# Fitting an antibody to the ribonuclease P protein

A methionine, sitting in a loop just after two arginines, is the distinctive feature of this site on the ribonuclease P protein component from Bacillota. The binder is an antibody Fv, and both of its chains reach that methionine. Every structure and effect on binding described here comes from computation, not from experiment.

Target sequence: MKFTVTIKRNHEFQRLYHKGKSAVTPYLALYCRKNRRMENRLGLTVGKKVGGAVTRNRVRRRVREIYRLHEGELRPGYDIVVVARVKAAFATYRQLERSFLSLADKLGLKAREAGEP

Starting design: VH: EVQLQESGPSLVKPSQTLSLTCSVTGDRIRRYLQSWIRKFPGNKLEYMGYISYTGDTFYHPSLKSRISITRDTSKNQHYLQLSSVTTEDTATYYCANGFLEYWGEGTLVTVSA VL: DIVLTQSPATLSVTPGDSVSLSCRASQSIDKSLHWYQQKSHESPRLLIKYASQSMSGIPSRFSGSGSGTDFTLSINSVETEDFGMYFCQQGYDRSLTFGGGTKLEIK

A model of the two together, with the target as the first chain:
Amino acid sequence: MKFTVTIKRNHEFQRLYHKGKSAVTPYLALYCRKNRRMENRLGLTVGKKVGGAVTRNRVRRRVREIYRLHEGELRPGYDIVVVARVKAAFATYRQLERSFLSLADKLGLKAREAGEP
Amino acid sequence: EVQLQESGPSLVKPSQTLSLTCSVTGDRIRRYLQSWIRKFPGNKLEYMGYISYTGDTFYHPSLKSRISITRDTSKNQHYLQLSSVTTEDTATYYCANGFLEYWGEGTLVTVSA
Amino acid sequence: DIVLTQSPATLSVTPGDSVSLSCRASQSIDKSLHWYQQKSHESPRLLIKYASQSMSGIPSRFSGSGSGTDFTLSINSVETEDFGMYFCQQGYDRSLTFGGGTKLEIK
């Protein structure tokens, strides 16, 4: 990922769950909060209820790839956590992609026409 | 390899607007944050702000009322405007990518009557 | 703003000496501290990112260390081309700040 670093520490995930803006689709939940950095920070959560290790890794890989391919469309300076829901295990790549993009748009993460200050 | 070059007037009168251009070659500006930094006499560096790959801007709070950073992606250029300048704005102005890995050569701008 | 304090302000050395330059942050910035060299009439050159990660093409005699508030740039066996200004810069907050610099000079 070019413009995004990974969220690694559990307390950072918890902060987003408790204090972040959120939205959901049948496949994904998205949490976000402005940060004070130049870059975005991304966490991915795929719980055990999604499936076995192979299934969870496949879902995680697909969501990460969707993020990577669209990260240039996202505004910088946000902490973002994507939570895969149980139905994500049965989603097509296209369904996950549309779900992610609709959530990003709903939460105001997608790039807007530049406001020339 | 990314290369950056600042251009613009070297002398500006007080109360006028300082306008500089950063021309970028070797990569597209839509792939990076584009930053402006200035160095005052006495070797003090000040970060001024950026324009992102999405066109979003950030300005250092001390400059926010006077600064504008814009871009033209078709020309692969970005621009700094600093309004209401005083002699305290005399500095060497640099453009850089958002990771500050690649810097332009810098251009000295003197503000004097 | 996060204040970065560099010391010493000037460091006079003979080529072949080993030196350490200090940078201290007014709050914890984890490892978001970067080191630049600026020689006379040149643009700043990024040497070390994230406290300890050397940039490609930087001589191995340069190394960085630290985390939190206290950071060090080490130059093992200074060469004549190393004289100039050294700045630290924090990237923890997008209101980026620089230290006041350490001048490394001959003698």

Binder residues carry H: for the heavy chain or L: for the light, numbered sequentially along each, while target residues have no prefix. At the outset, H:L33, H:Y50, L:R94 and L:L96 surround M38, CDR-H1 meets K2, and CDR-H2 lies along R75 and P76. Each step is made on, and compared with, the best design so far.

## The heavy-chain loops

What does H:G98→N do in CDR-H3? The design is predicted to bind more tightly, and the change is kept. Glycine only grazes M38, and asparagine lightly touches K2 and F3 as well. H:F99 now packs against M38 and L:D93 against R36, so the benefit may come through other residues settling into place.

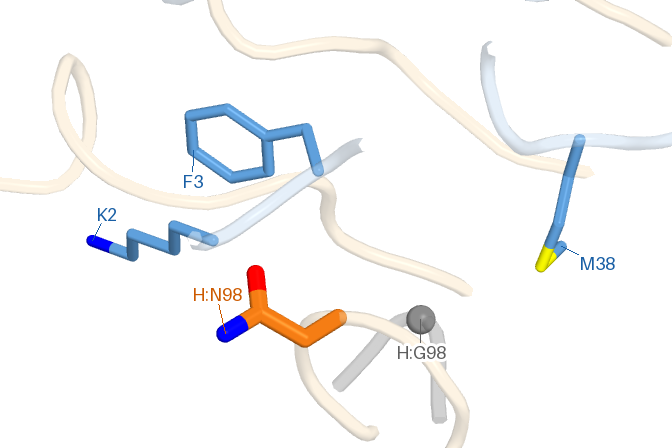
H:G98→N near K2, F3 and M38, with the old side chain gray, the new one orange and target residues blue. Only one of the repeated predictions is pictured each time, with dashes for its possible hydrogen bonds; the text counts only contacts that most of the models share.

How does H:Y32→W fare in CDR-H1? It is computed to be unfavorable, so tyrosine stays. Tyrosine rests against K2, whereas tryptophan only brushes K2 and F3, and H:Y47 loses contact with M38. The larger ring apparently adds bulk without finding a surface to cover.

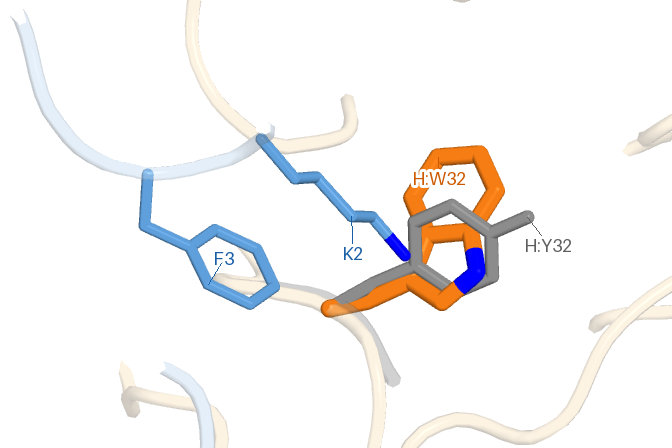
H:Y32→W beside K2 and F3.

What follows from pairing H:T54→S in CDR-H2 with L:G91→P in CDR-L3? Predicted binding is far weaker, and neither is kept. Threonine lies against E73 and A111; serine retains A111 and forms a backbone-to-backbone hydrogen bond with E113. Proline loses glycine's faint touch on R37 and may constrain its loop, but the two effects cannot be separated.

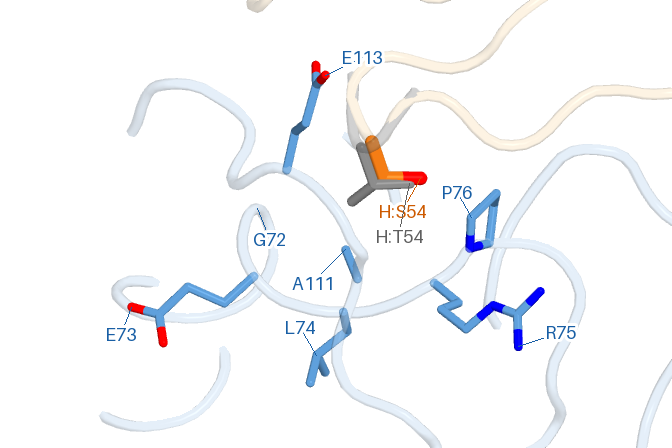
H:T54→S with E73, A111, E113 and nearby target residues.

## Around M38

What happens with H:Y50→R in CDR-H2? The change is predicted to be severely damaging and is dropped. Tyrosine packs against M38, while arginine merely skims M38 and P76, and light-chain contacts with R36 and R37 are lost. A flexible, charged chain is probably a poor substitute for a flat ring beside methionine.

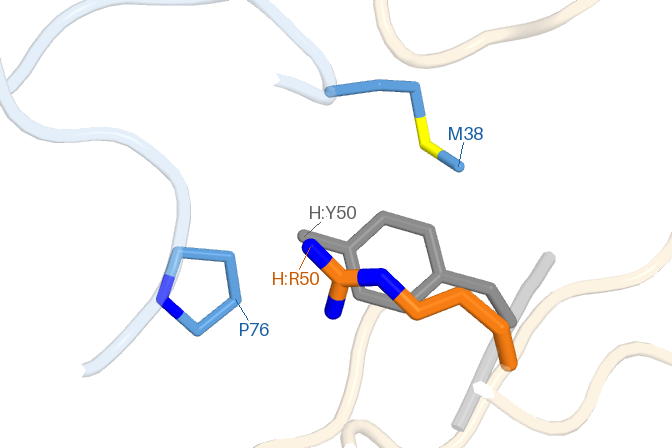
H:Y50→R near M38 and P76.

How does CDR-H3 respond to H:F99→K? The variant is predicted to bind more weakly, so phenylalanine remains. Its ring lies across F3, M38 and E39, whereas lysine makes no lasting contact, even with the acidic E39. Light-chain hydrogen bonds to R37 and E39 also go. Nonpolar surface seems to matter more here than a possible charge pair.

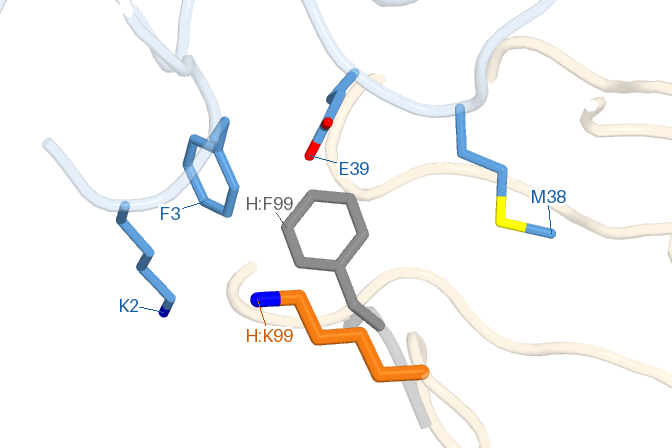
H:F99→K with K2, F3, M38 and E39.

What is the effect of L:L96→R in CDR-L3? It is computed to be highly unfavorable and is discarded. Leucine sits against M38, but with arginine the model cannot place the antibody reliably, so there are no new contacts to interpret. The cost of burying a charge beside methionine is a plausible cause.

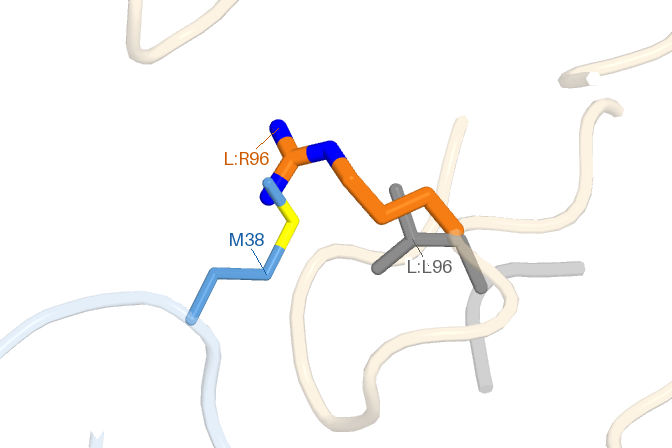
L:L96→R and the target's M38.

## Between F3 and P76

What does H:Y32→G bring to CDR-H1? It is predicted to be advantageous and joins H:N98 in the best design so far. Tyrosine's packing on K2 goes, and glycine hardly touches F3, but H:L33 and H:N98 now press against F3. Removing the ring may let these neighbors approach, outweighing lost contacts with R37, M38 and E39 elsewhere.

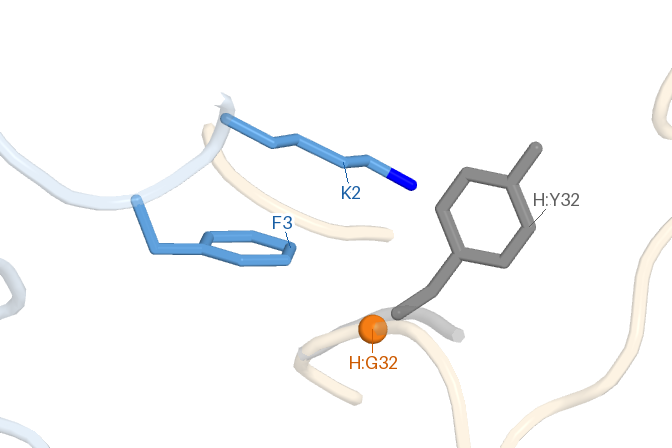
H:Y32→G beside K2 and F3.

How do H:T54→R and H:F99→E fare together? The pair is predicted to bind much more weakly and is set aside. Arginine reaches well beyond threonine's A111 contact, hydrogen bonding to the backbone of E73, K110 and A111, but comes close to the positive R75 and R112. Glutamate gives up the ring's packing on F3, M38 and E39 and sits near the negative E39. Either change could be responsible.

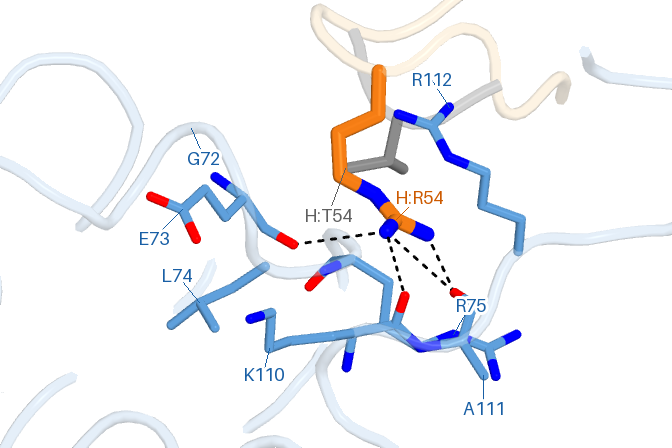
H:T54→R among E73, R75, K110, A111, R112 and their neighbors.

What comes of H:L33→F in CDR-H1 with L:Y92→Q in CDR-L3? The combination is computed to be favorable, and both are carried forward. Leucine packs only on F3, while phenylalanine spans F3, M38 and P76. Glutamine trades tyrosine's packing on R37 for a light touch on R36 and R37. The target's C-terminal tail also engages: H:R30 hydrogen bonds to the backbone of A114 and E116, and H:Y53 meets G115. The ring's wider reach is an appealing explanation, but neither change is tested alone.

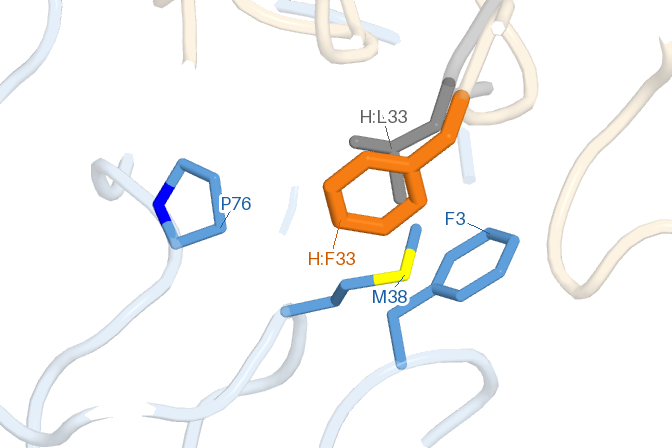
H:L33→F with F3, M38 and P76.

## CDR-H1, CDR-H2 and the target's tail

What does reversing a charge with H:D56→R do? Predicted binding weakens sharply, so aspartate stays. It forms a salt bridge with R75, whereas arginine bonds to the backbone of R112 and E113, near R112's positive charge. The antibody shifts, and H:R30 releases A114 and E116. The charge pair probably helps hold the whole binder in position.

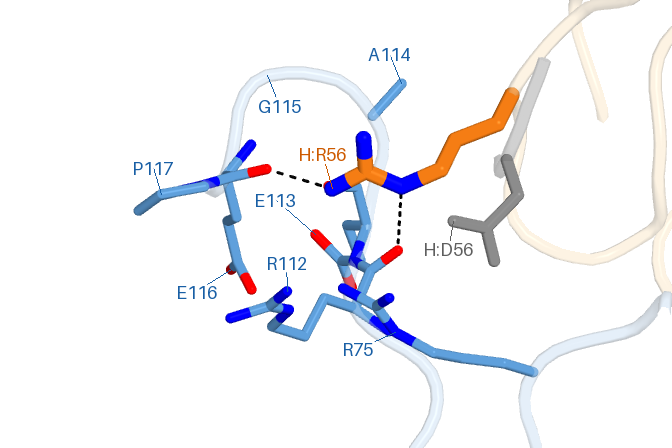
H:D56→R with R75 and the stretch from R112 to P117.

How does the design take H:G32→K? The change is predicted to be very damaging and is not kept. Lysine touches F3 as faintly as glycine does, while H:R31 loses its backbone hydrogen bond to K2, H:R30 its bond to A114, and H:Y53 its contact with P117. As with the rings at this position, a long side chain may hinder its neighbors.

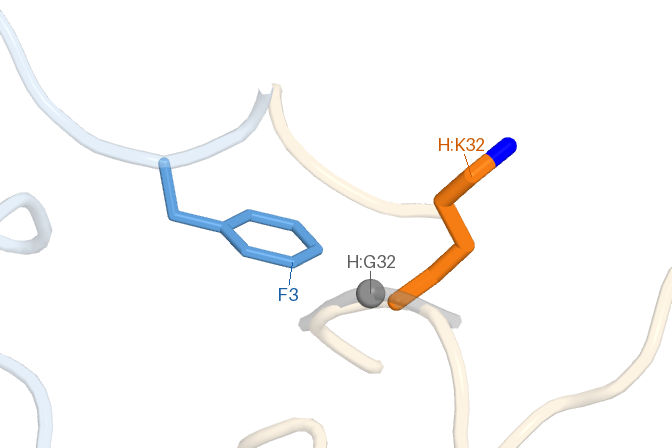
H:G32→K next to F3.

What results from H:T54→E? The variant is predicted to bind far more weakly, and threonine remains. Glutamate exchanges the A111 contact for salt bridges with K34 and R75, but the antibody moves and H:R30 loses A114 and E116. The new charge pairs seem to come at the expense of the wider fit.

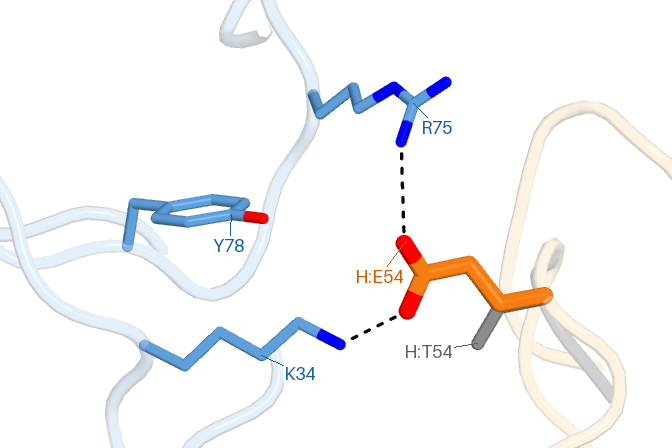
H:T54→E with K34, R75 and Y78, the old binder laid onto the new pose.

What about H:Y53→V in the same loop? It is computed to be strongly unfavorable and is dropped. Tyrosine touches F3, G72, G115 and P117, while valine retains only F3 and G72. Contacts from H:R30 and H:R31 to E116 are lost too, suggesting that the ring's reach helps hold the tail in place.

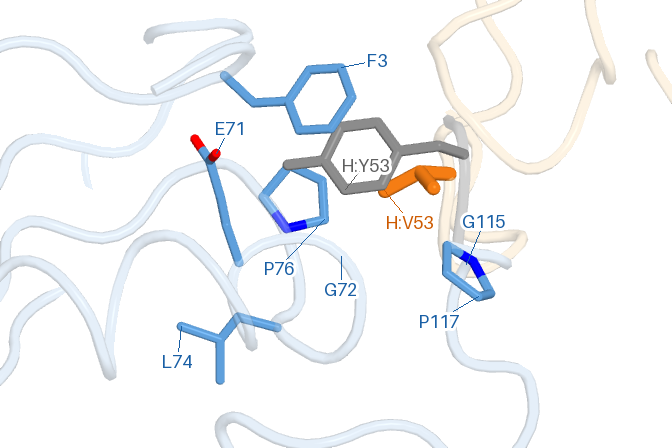
H:Y53→V with F3, G72, G115, P117 and nearby target residues.

What difference does H:Y50→F make? It is predicted to be tolerated, with essentially no change, and the best design so far keeps tyrosine. Both rings pack against M38, although L:R94 loses hydrogen bonds to the backbone of N35 and R37. Alongside the arginine result, this suggests that the ring matters more than its hydroxyl.

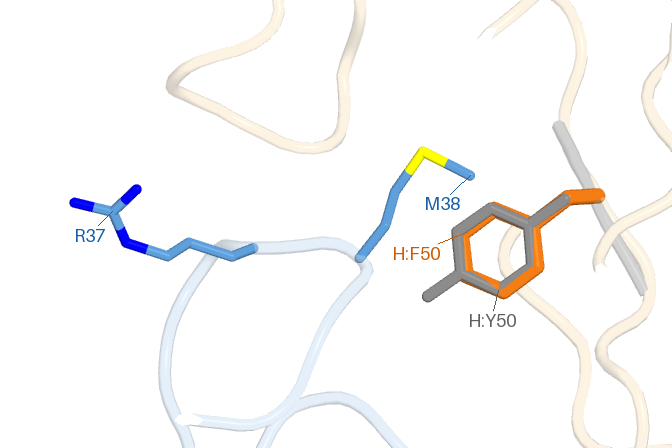
H:Y50→F beside R37 and M38.

How do H:G32→F and H:T54→I perform as a pair? They are computed to be unfavorable, and neither is kept. Phenylalanine, like glycine, only grazes F3. Isoleucine extends threonine's A111 contact to R75, P76, E113 and A114, yet H:R30 loses its bond to A114, H:S52 leaves P76 and H:Y53 leaves G115. Added bulk at either position could be disturbing these neighbors.

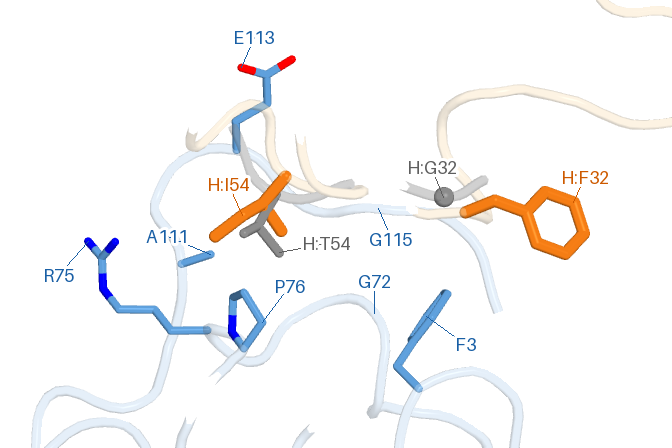
H:T54→I and H:G32→F with F3, R75, P76, A111, E113 and nearby target residues.

What does H:T54→A do on its own? The design is predicted to bind more weakly, so threonine stays. Both residues rest against A111, and H:Y53 trades G115 for P76. These small differences do not clearly explain the loss.

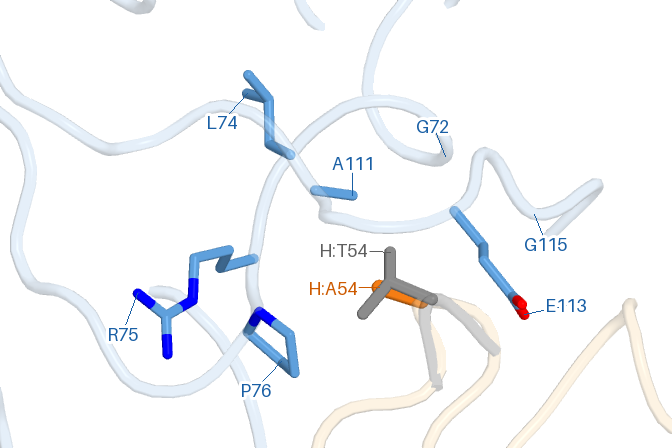
H:T54→A with P76, A111, G115 and their neighbors.

How does H:R31→K affect CDR-H1? It is computed to be roughly neutral, and arginine is retained. Both residues hydrogen bond to K2 through their backbone and lie against E116, so either long, positive side chain appears to serve.

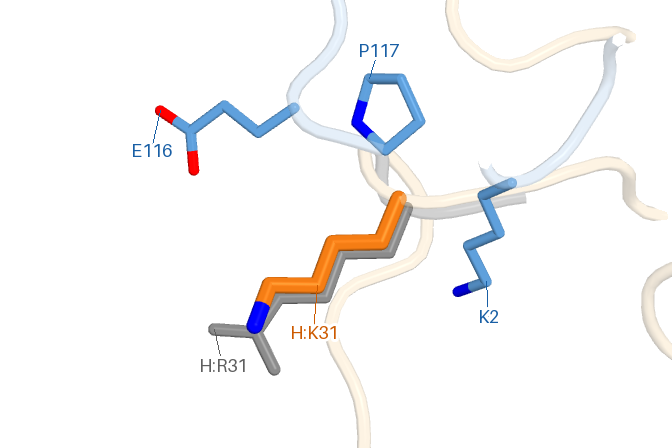
H:R31→K with K2, E116 and P117.

## What the target wants

The best design overall carries H:Y32→G, H:L33→F, H:G98→N and L:Y92→Q. It is predicted to bind much more tightly than the starting design, with a confidently modelled interface.

Final design: VH: EVQLQESGPSLVKPSQTLSLTCSVTGDRIRRGFQSWIRKFPGNKLEYMGYISYTGDTFYHPSLKSRISITRDTSKNQHYLQLSSVTTEDTATYYCANNFLEYWGEGTLVTVSA VL: DIVLTQSPATLSVTPGDSVSLSCRASQSIDKSLHWYQQKSHESPRLLIKYASQSMSGIPSRFSGSGSGTDFTLSINSVETEDFGMYFCQQGQDRSLTFGGGTKLEIK

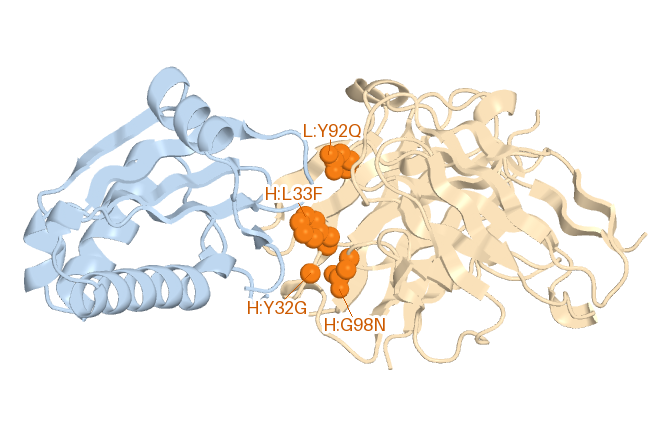
The whole final complex, with the target pale blue, the binder pale orange and side chains that differ from the start as orange spheres.

The predictions favor a largely nonpolar cradle for M38 and F3, built from aromatic rings at H:33, H:50 and H:99 and leucine at L:96. Either tyrosine or phenylalanine suits H:50. Beside F3, they prefer asparagine to glycine at H:98, and glycine at H:32, where it seems to leave its neighbors room.

Around that core, the favored design has tyrosine at H:53 reaching from F3 to the tail, threonine at H:54 against A111, and aspartate at H:56 paired with R75. Arginine or lysine suits H:31 beside E116. H:R30 holds A114 and E116, the framework residue H:R71 pairs with E113, and L:D93 and L:R94 grip the loop from N35 to M38, though these positions are never varied.

The predictions argue against charged side chains around M38, bulk at H:32, a short side chain at H:53, glutamate or alanine at H:54, and a positive charge at H:56. On this target, a residue's new contacts are worth weighing against what the rest of the binder loses, especially along the tail.